# Mutating a helical minibinder against ribosomal protein bS6

The target is bS6, a protein of the small subunit of the bacterial ribosome. The site is a face of its β-sheet plus the adjoining loops, where a hydrophobic patch is bordered by aromatic and charged side chains.

Target sequence: MVSERASKQASKVEDVQLRDYELVVITSPEVEDEKLETTIDNISQFITEKGGIISSVERWGKRRLAYPIKHFMEGSYVLTLFKLKPTLSKELEARLQISEEVLRHLLIKMSS

Starting binder, 85 residues: KERVLRKLREVLEANLSQEEAYYETLRIIKEAKEEFGRGDPRVEARLQNLIEAFEDYVEEEGFGDEGVFFLLIEFVEERVKEILQ

Folding the sequences together gives this model.
Amino acid sequence: MVSERASKQASKVEDVQLRDYELVVITSPEVEDEKLETTIDNISQFITEKGGIISSVERWGKRRLAYPIKHFMEGSYVLTLFKLKPTLSKELEARLQISEEVLRHLLIKMSS
Amino acid sequence: KERVLRKLREVLEANLSQEEAYYETLRIIKEAKEEFGRGDPRVEARLQNLIEAFEDYVEEEGFGDEGVFFLLIEFVEERVKEILQ
């Protein structure tokens, strides 16, 4: 009798504990549009699999880098707005660090 | 509005130290909040939230890598553009 209700309450408590984040990702200009979309989908999927909620994805397009990365003078900018538990933010950043197509990322915790 | 965005773009294009760029960016956002937030609580709240997020990031992460730091200022520029639109 108790287990079913406790399970629903735990799920709702998890949603209430989420913080607002904004993530800027710069991908290699050598990446094809299809691979760019796959990269965006993978990031979104990682967030949702960890209990996060995607609010929006904004594609800023290819822009000249303010600070060149290796030999690249431009990159594709993507902004993802989402909610995630703060304890998972470092794991998200670690995932981005090992992604070959990601040249740079910026993860910002928004004030509540 | 265009004046605020022009000032932020100038910070990105100037040859400023990270510390100079940080404080100049803060000053620009705070001035925008004072000018455009008066009588408009939603604009005031959103710019205040942006100020706090910007300050908190630097307090927590430091200035860090110059590429990431200037990306942070580009982010601020885009958010101010949306808020003042």

All structures and outcomes here come from a structural model, so treat them as plausible predictions that no experiment has checked.

The binder lays helix 4 across the sheet, over target residues Val24, Ile26, Leu106 and Ile108, while helix 3 reaches the target's C-terminal end. Each variant is built on the running best and compared with it, beginning with the starting design.

## The start of helix 4 and the target's C-terminal end

The first variant is G67K. Binder Gly67, early in helix 4, only grazes target Tyr67 and Arg104. Applied to this binder, G67K is predicted to be severely detrimental to binding. The model finds no reliable way to dock it. A long, positive side chain probably fits poorly in this close approach, especially beside an arginine.

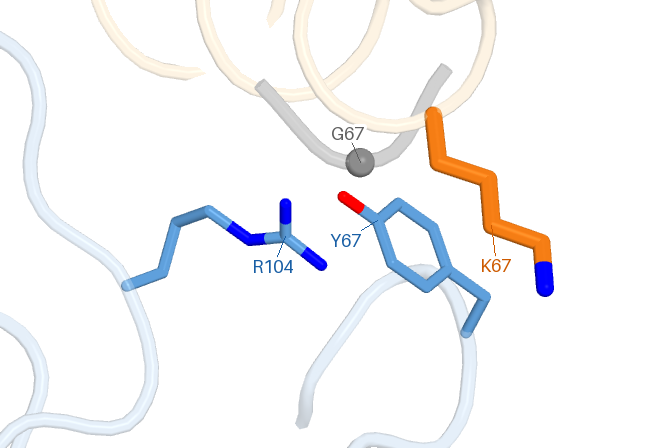
G67K beside target Tyr67 and Arg104, with the old side chain in gray, the new one in orange and target residues in blue. Dashes in these pictures mark polar contacts in a single prediction; some don't hold up in repeat predictions, and the text doesn't count them.

E52H replaces a helix 3 glutamate that hydrogen-bonds to target Ser111. With E52H, the modelled binder appears to bind about as tightly. His52 makes no lasting target contact, which suggests the hydrogen bond is worth little. The starting design remains the running best.

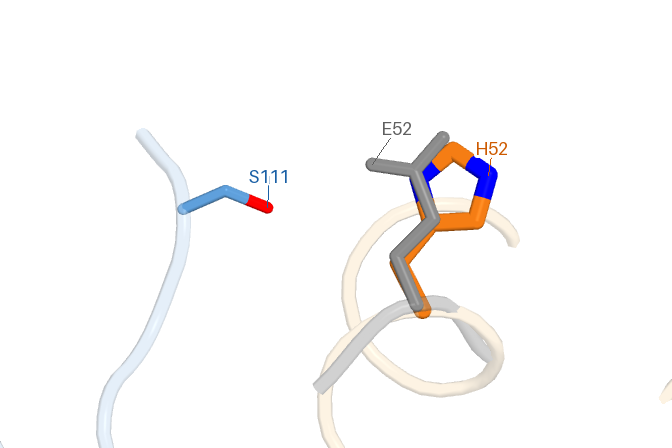
E52H with target Ser111.

G67M+R79D changes the glycine near target Tyr67 and Arg104 along with binder Arg79, which forms salt bridges from helix 4 to target Glu22 and Glu58. Versus the running best, the pair is predicted to bind far worse. No dependable bound arrangement emerges. Methionine may crowd the interface and aspartate may repel the glutamates, but the two effects can't be separated.

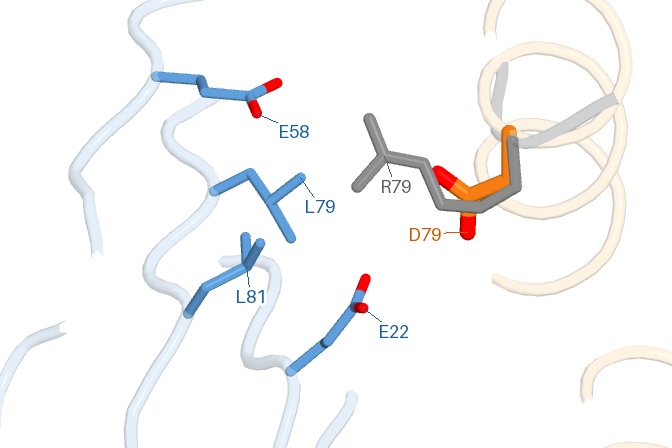
R79D, overlaid on the earlier design's pose, with target Glu22, Glu58, Leu79 and Leu81.

In E52K+F70W, the outgoing binder residues are Glu52, bonded to target Ser111, and Phe70 on helix 4, which rests against target Tyr67. The pair makes predicted binding stronger, and this variant becomes the running best. Lys52 just brushes Ser111, while Trp70 keeps the aromatic contact. Elsewhere, binder Tyr57 gains target Ile108 and binder Arg79 gains target Leu79, while binder Glu66 loses its hydrogen bond to Tyr67 and binder Leu72 leaves Ile108. The broader ring may cover the tyrosine better, though neither mutation is tested alone.

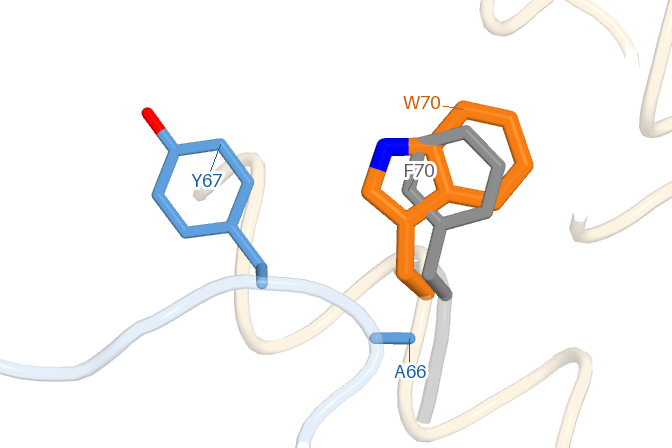
F70W with target Ala66 and Tyr67.

## Charged positions along helix 4

E74D+R79E alters binder Glu74, which contacts target Ala66 and hydrogen-bonds to target Tyr77, and binder Arg79, now paired with target Glu22 and lying against Leu79. What this does in the model, basically, is reduce binding drastically. The binder can't be placed with confidence. Aspartate may be too short to reach Tyr77, and the charge reversal likely sets acid against acid.

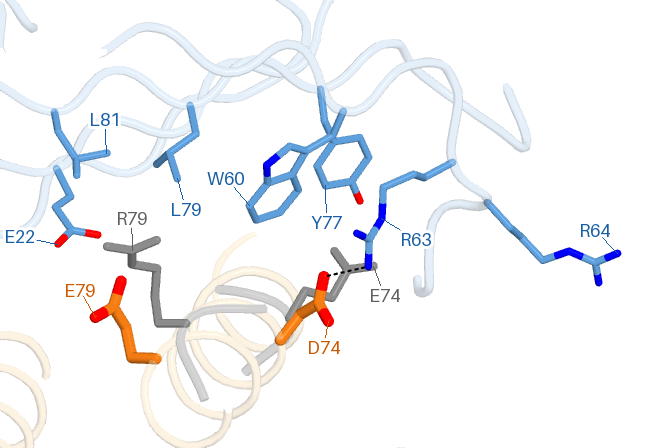
E74D+R79E with target Glu22, Trp60, Arg63, Arg64, Tyr77, Leu79 and Leu81.

G67K+R79E replaces both the glycine skimming target Tyr67 and Arg104 and the arginine that meets target Glu22 and Leu79. These mutations badly compromise predicted affinity. Again there is no trustworthy complex to inspect. G67K alone did similar damage to the starting design, so this says little about R79E itself.

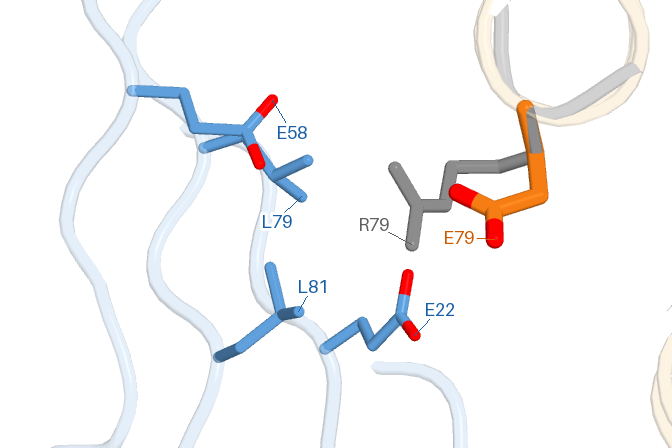
R79E, overlaid on the earlier design's pose, with target Glu22, Glu58, Leu79 and Leu81.

Next is L72M+E74Y. Binder Leu72 sits against target Leu106, and binder Glu74 against target Ala66 and Tyr77. In this binder, the combination is predicted to be highly detrimental. Met72 reaches both Leu106 and Ile108, while Tyr74 still touches Tyr77 but hydrogen-bonds to target Arg63 instead. Binder Tyr57 and Arg79 lose their respective contacts with target Ile108 and Leu79. That hints at a shifted fit, but the contacts don't really explain so large a drop.

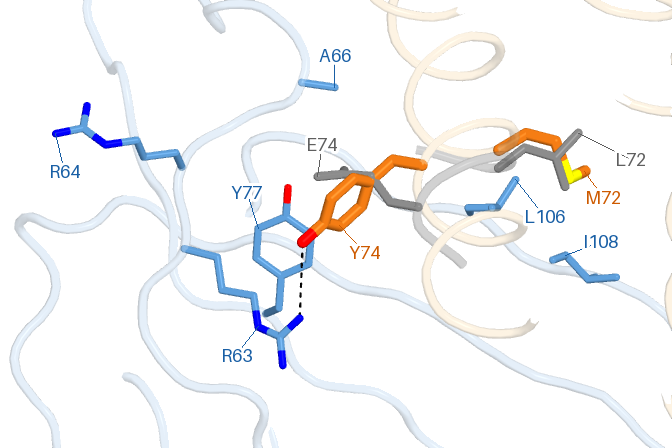
L72M+E74Y with target Arg63, Arg64, Ala66, Tyr77, Leu106 and Ile108.

E74F+E78Q removes the same Glu74 together with binder Glu78, which lies against target Trp60 and forms a salt bridge with target Arg63. With both mutations, the binder appears to bind about as tightly in the model, and neither is kept. Phe74 contacts target Trp60, Arg63 and Tyr77, Gln78 stays on Trp60, and binder Arg9 no longer sits near the like-charged Arg63. New packing may offset the lost polar bonds. At least in this pairing, position 74 accepts a ring.

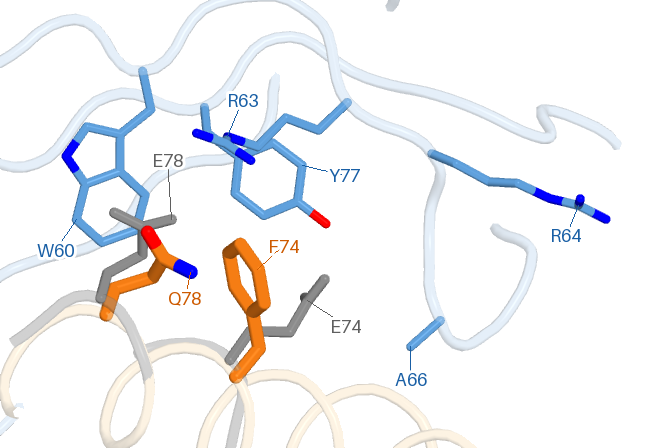
E74F+E78Q with target Trp60, Arg63, Arg64, Ala66 and Tyr77.

E66P changes binder Glu66, which leans on target Tyr67 from the start of helix 4. Versus the running best, it is predicted to bind about equally well. Pro66 keeps that contact, and proline is generally easy to accommodate in a helix's first turn.

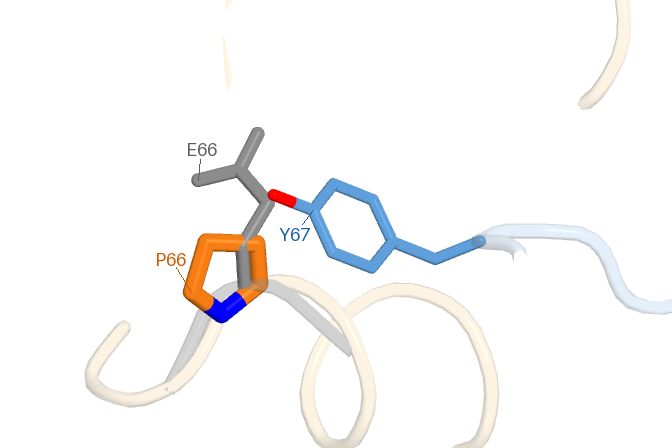
E66P with target Tyr67.

## The sheet around target Glu22

F75W changes binder Phe75, which sits mid-helix 4 against target Glu22, Val24, Leu79, Leu106 and Ile108. F75W makes computed binding stronger, and it joins E52K+F70W in the running best. Trp75 gives up Leu79 but keeps the rest, reaches target Met110 and hydrogen-bonds to Glu22. Binder Leu72 also takes over from binder Tyr57 on Ile108. The indole likely suits this spot because it covers hydrophobic surface while offering an NH to the neighboring carboxylate, which phenylalanine cannot do.

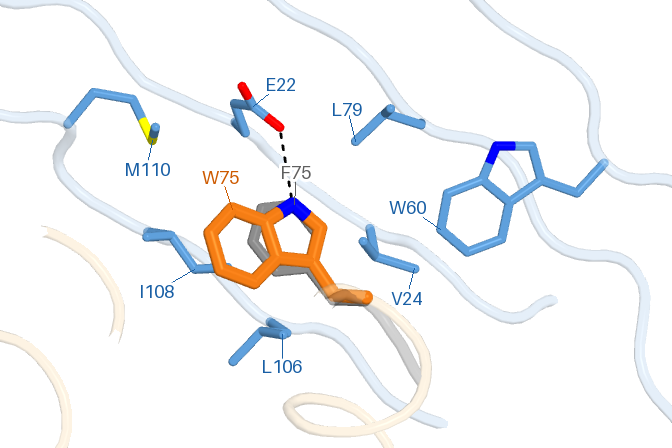
F75W with target Glu22, Val24, Trp60, Leu79, Leu106, Ile108 and Met110.

A53L+R79Y replaces helix 3's Ala53, which touches target Met110, and binder Arg79, which engages target Glu22, Glu58 and Leu79. The basic effect is to reduce predicted binding sharply. Leu53 contacts target Met110 and Ser111, and Tyr79 also lands on Met110, with the salt bridges gone. Binder Trp75 loses target Val24, and binder Lys52 loses Ser111. Lost charge pairing, crowding around Met110, or both could be responsible.

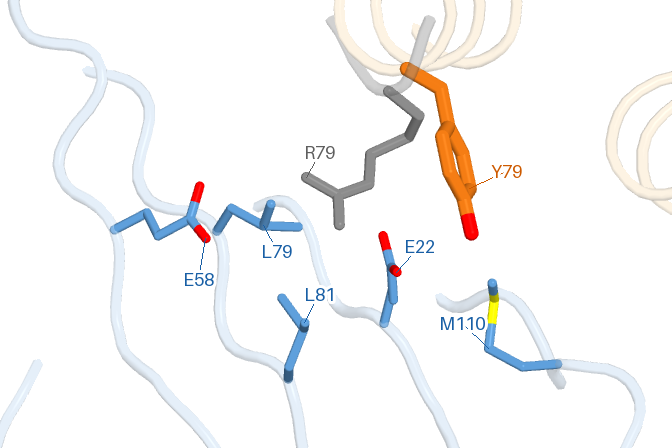
R79Y with target Glu22, Glu58, Leu79, Leu81 and Met110.

## The rim and the binder's outer surface

E77R reverses the charge of binder Glu77, a helix 4 residue in marginal contact with target Arg63. The mutation largely spares predicted affinity. Arg77 has no stable partner on the target, binder Arg9 is no longer close to Arg63, and binder Glu74 leaves target Ala66. The position is probably too peripheral for its charge to matter.

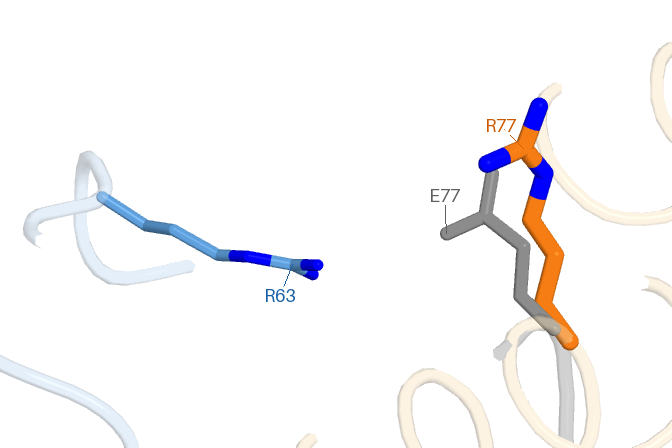
E77R with target Arg63.

Q18M+E44A changes binder Gln18 in helix 2 and Glu44 in helix 3, neither of which consistently touches the target. Applied here, the pair is predicted to be neutral for binding. The replacements stay out of the interface too, which is the likely reason.

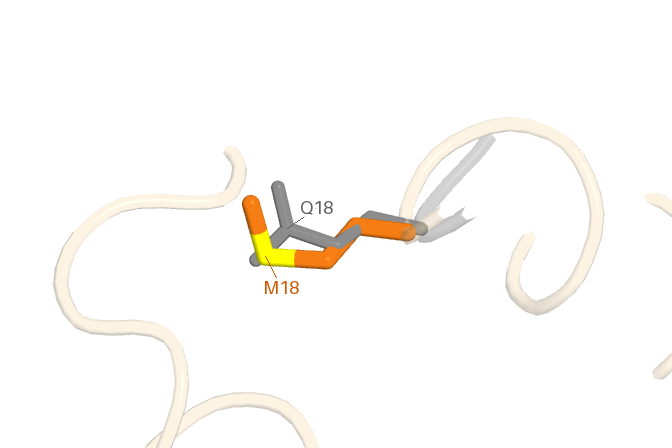
Q18M, with no target residue near enough to draw.

L16Y+E31D involves binder Leu16 in a loop and Glu31 in helix 2, both also off the interface. With these mutations, the modelled binder appears to hold on about as tightly. Neither new residue engages the target. Binder Trp70 does lose its contact with target Tyr67, at no evident cost, which is a reason not to over-credit that ring.

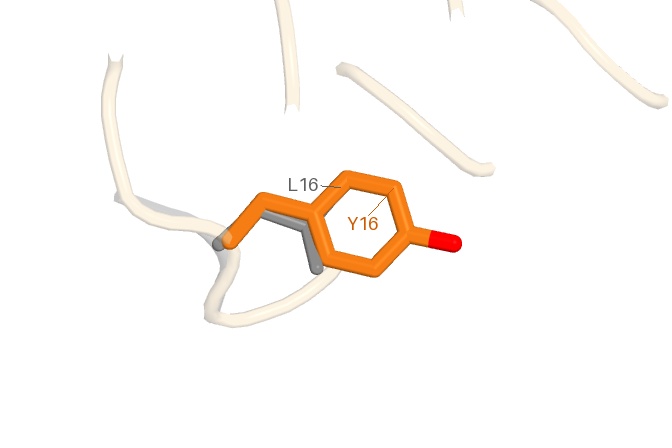
L16Y, with no target residue within drawing range.

## The patch between target Tyr67 and Arg104

G67Q puts glutamine in place of the binder glycine that skirts target Tyr67 and Arg104. Versus the running best, G67Q is expected to bind worse. Gln67 presses against both residues and hydrogen-bonds to Arg104 and the backbone of target Pro68, while binder Glu74 loses target Ala66. The added contacts don't account for the decline. Possibly making room for the side chain costs more than its bonds return.

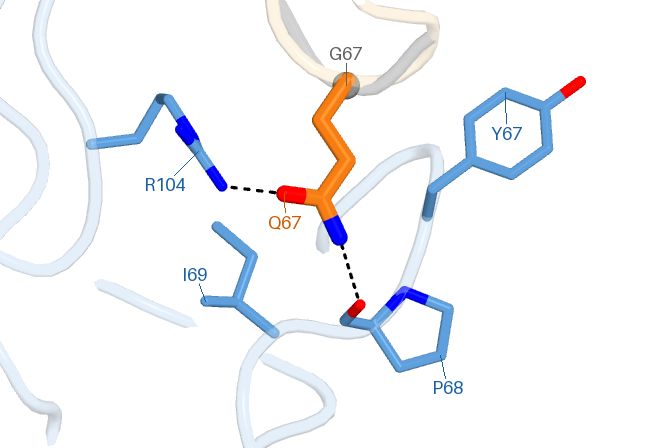
G67Q with target Tyr67, Pro68, Ile69 and Arg104.

G67A adds only a methyl group at that same lightly touching position. It makes predicted binding essentially no different, so glycine stays. Ala67 rests on target Arg104, and binder Leu72 loses target Ile108. Set beside lysine and glutamine, this points to a size limit.

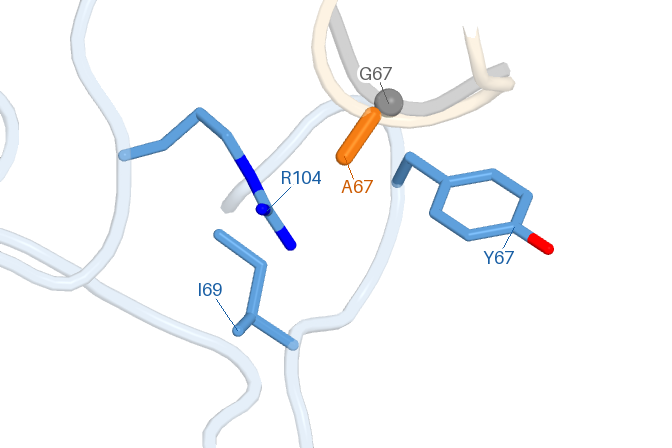
G67A with target Tyr67, Ile69 and Arg104.

E66P comes up again, now with Trp75 in the binder and Glu66 still against target Tyr67. What it does, basically, is leave modelled binding as it was. Pro66 preserves the contact, so the glutamate's charge seems dispensable in both backgrounds.

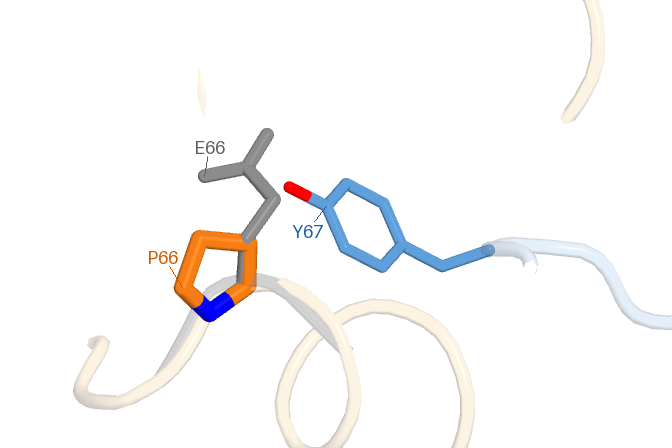
E66P beside target Tyr67.

## The middle of the sheet

L71Y+E78Q changes binder Leu71, nestled from helix 4 among target Val24, Ile26, Tyr77, Arg104 and Leu106, and binder Glu78, the partner of target Trp60 and Arg63. The mutations severely compromise computed affinity. Tyr71 keeps Ile26 and Arg104 but otherwise turns to target Leu65, Ala66, Tyr67 and Ile69, hydrogen-bonding to the Tyr67 backbone. Gln78 retains only Trp60, and binder Trp75 and Lys52 lose target Leu106 and Ser111, respectively. Since E78Q was tolerated alongside E74F, the likelier cause is a tyrosine too large for the leucine's niche, though it isn't tested alone.

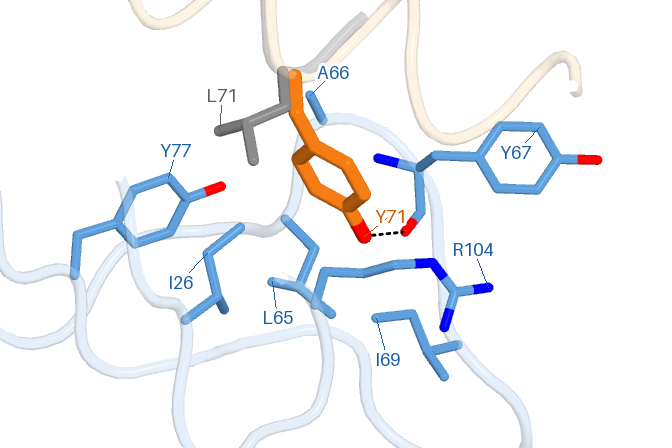
L71Y with target Ile26, Leu65, Ala66, Tyr67, Ile69, Tyr77 and Arg104.

G64A+W75Y alters binder Gly64, a loop residue with no regular target contact, and binder Trp75, which bonds to target Glu22 and covers Val24, Leu106, Ile108 and Met110. Applied to this binder, the pair is predicted to be roughly neutral and isn't kept. Ala64 stays clear of the target, and Tyr75 preserves everything but the Met110 contact. Binder Tyr57 replaces Leu72 on Ile108, and binder Arg79 loses its bridge to target Glu58. Both tyrosine and tryptophan can donate a hydrogen bond to Glu22, which may matter more than reaching Met110.

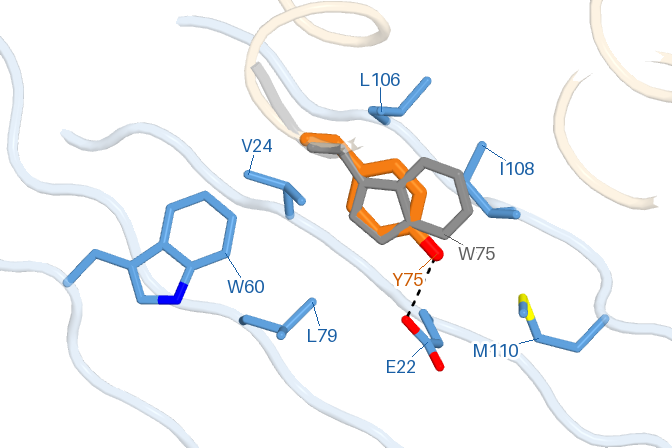
W75Y with target Glu22, Val24, Trp60, Leu79, Leu106, Ile108 and Met110.

## The interface as a whole

The best design overall carries E52K+F70W+F75W. It is predicted to bind better than the start, and its interface is modelled with confidence.

Final sequence: KERVLRKLREVLEANLSQEEAYYETLRIIKEAKEEFGRGDPRVEARLQNLIKAFEDYVEEEGFGDEGVFWLLIEWVEERVKEILQ

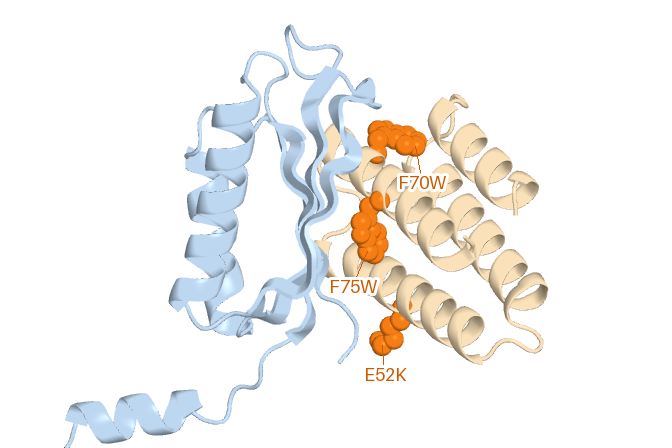
The final complex, with the target in pale blue, the binder in pale orange and the side chains changed by E52K+F70W+F75W as orange spheres.

The predictions favor an interface carried by helix 4, with binder Leu71, Leu72 and residue 75 covering the sheet's hydrophobic patch. Position 71 seems to suit leucine's size, and position 75 an aromatic that can hydrogen-bond to target Glu22, either tryptophan or tyrosine. Position 67 does best with glycine or alanine. Lys52 and Trp70 are favored as a pair, with their separate contributions unknown.

The predictions also favor keeping binder Arg79 opposite target Glu22 and Glu58. Every variant that replaces it fares far worse, although each carries a second mutation. Binder Glu74 and Glu78 suit target Tyr77 and Arg63, but phenylalanine plus glutamine serves about as well. Changes at binder positions 66 and 77, or away from the interface, make little difference.

The clearest thing to avoid is a long side chain at binder position 67, even one that adds hydrogen bonds. On the weaker evidence of paired mutations, the model also disfavors acids or tyrosine at 79, tyrosine at 71, and aspartate or tyrosine at 74.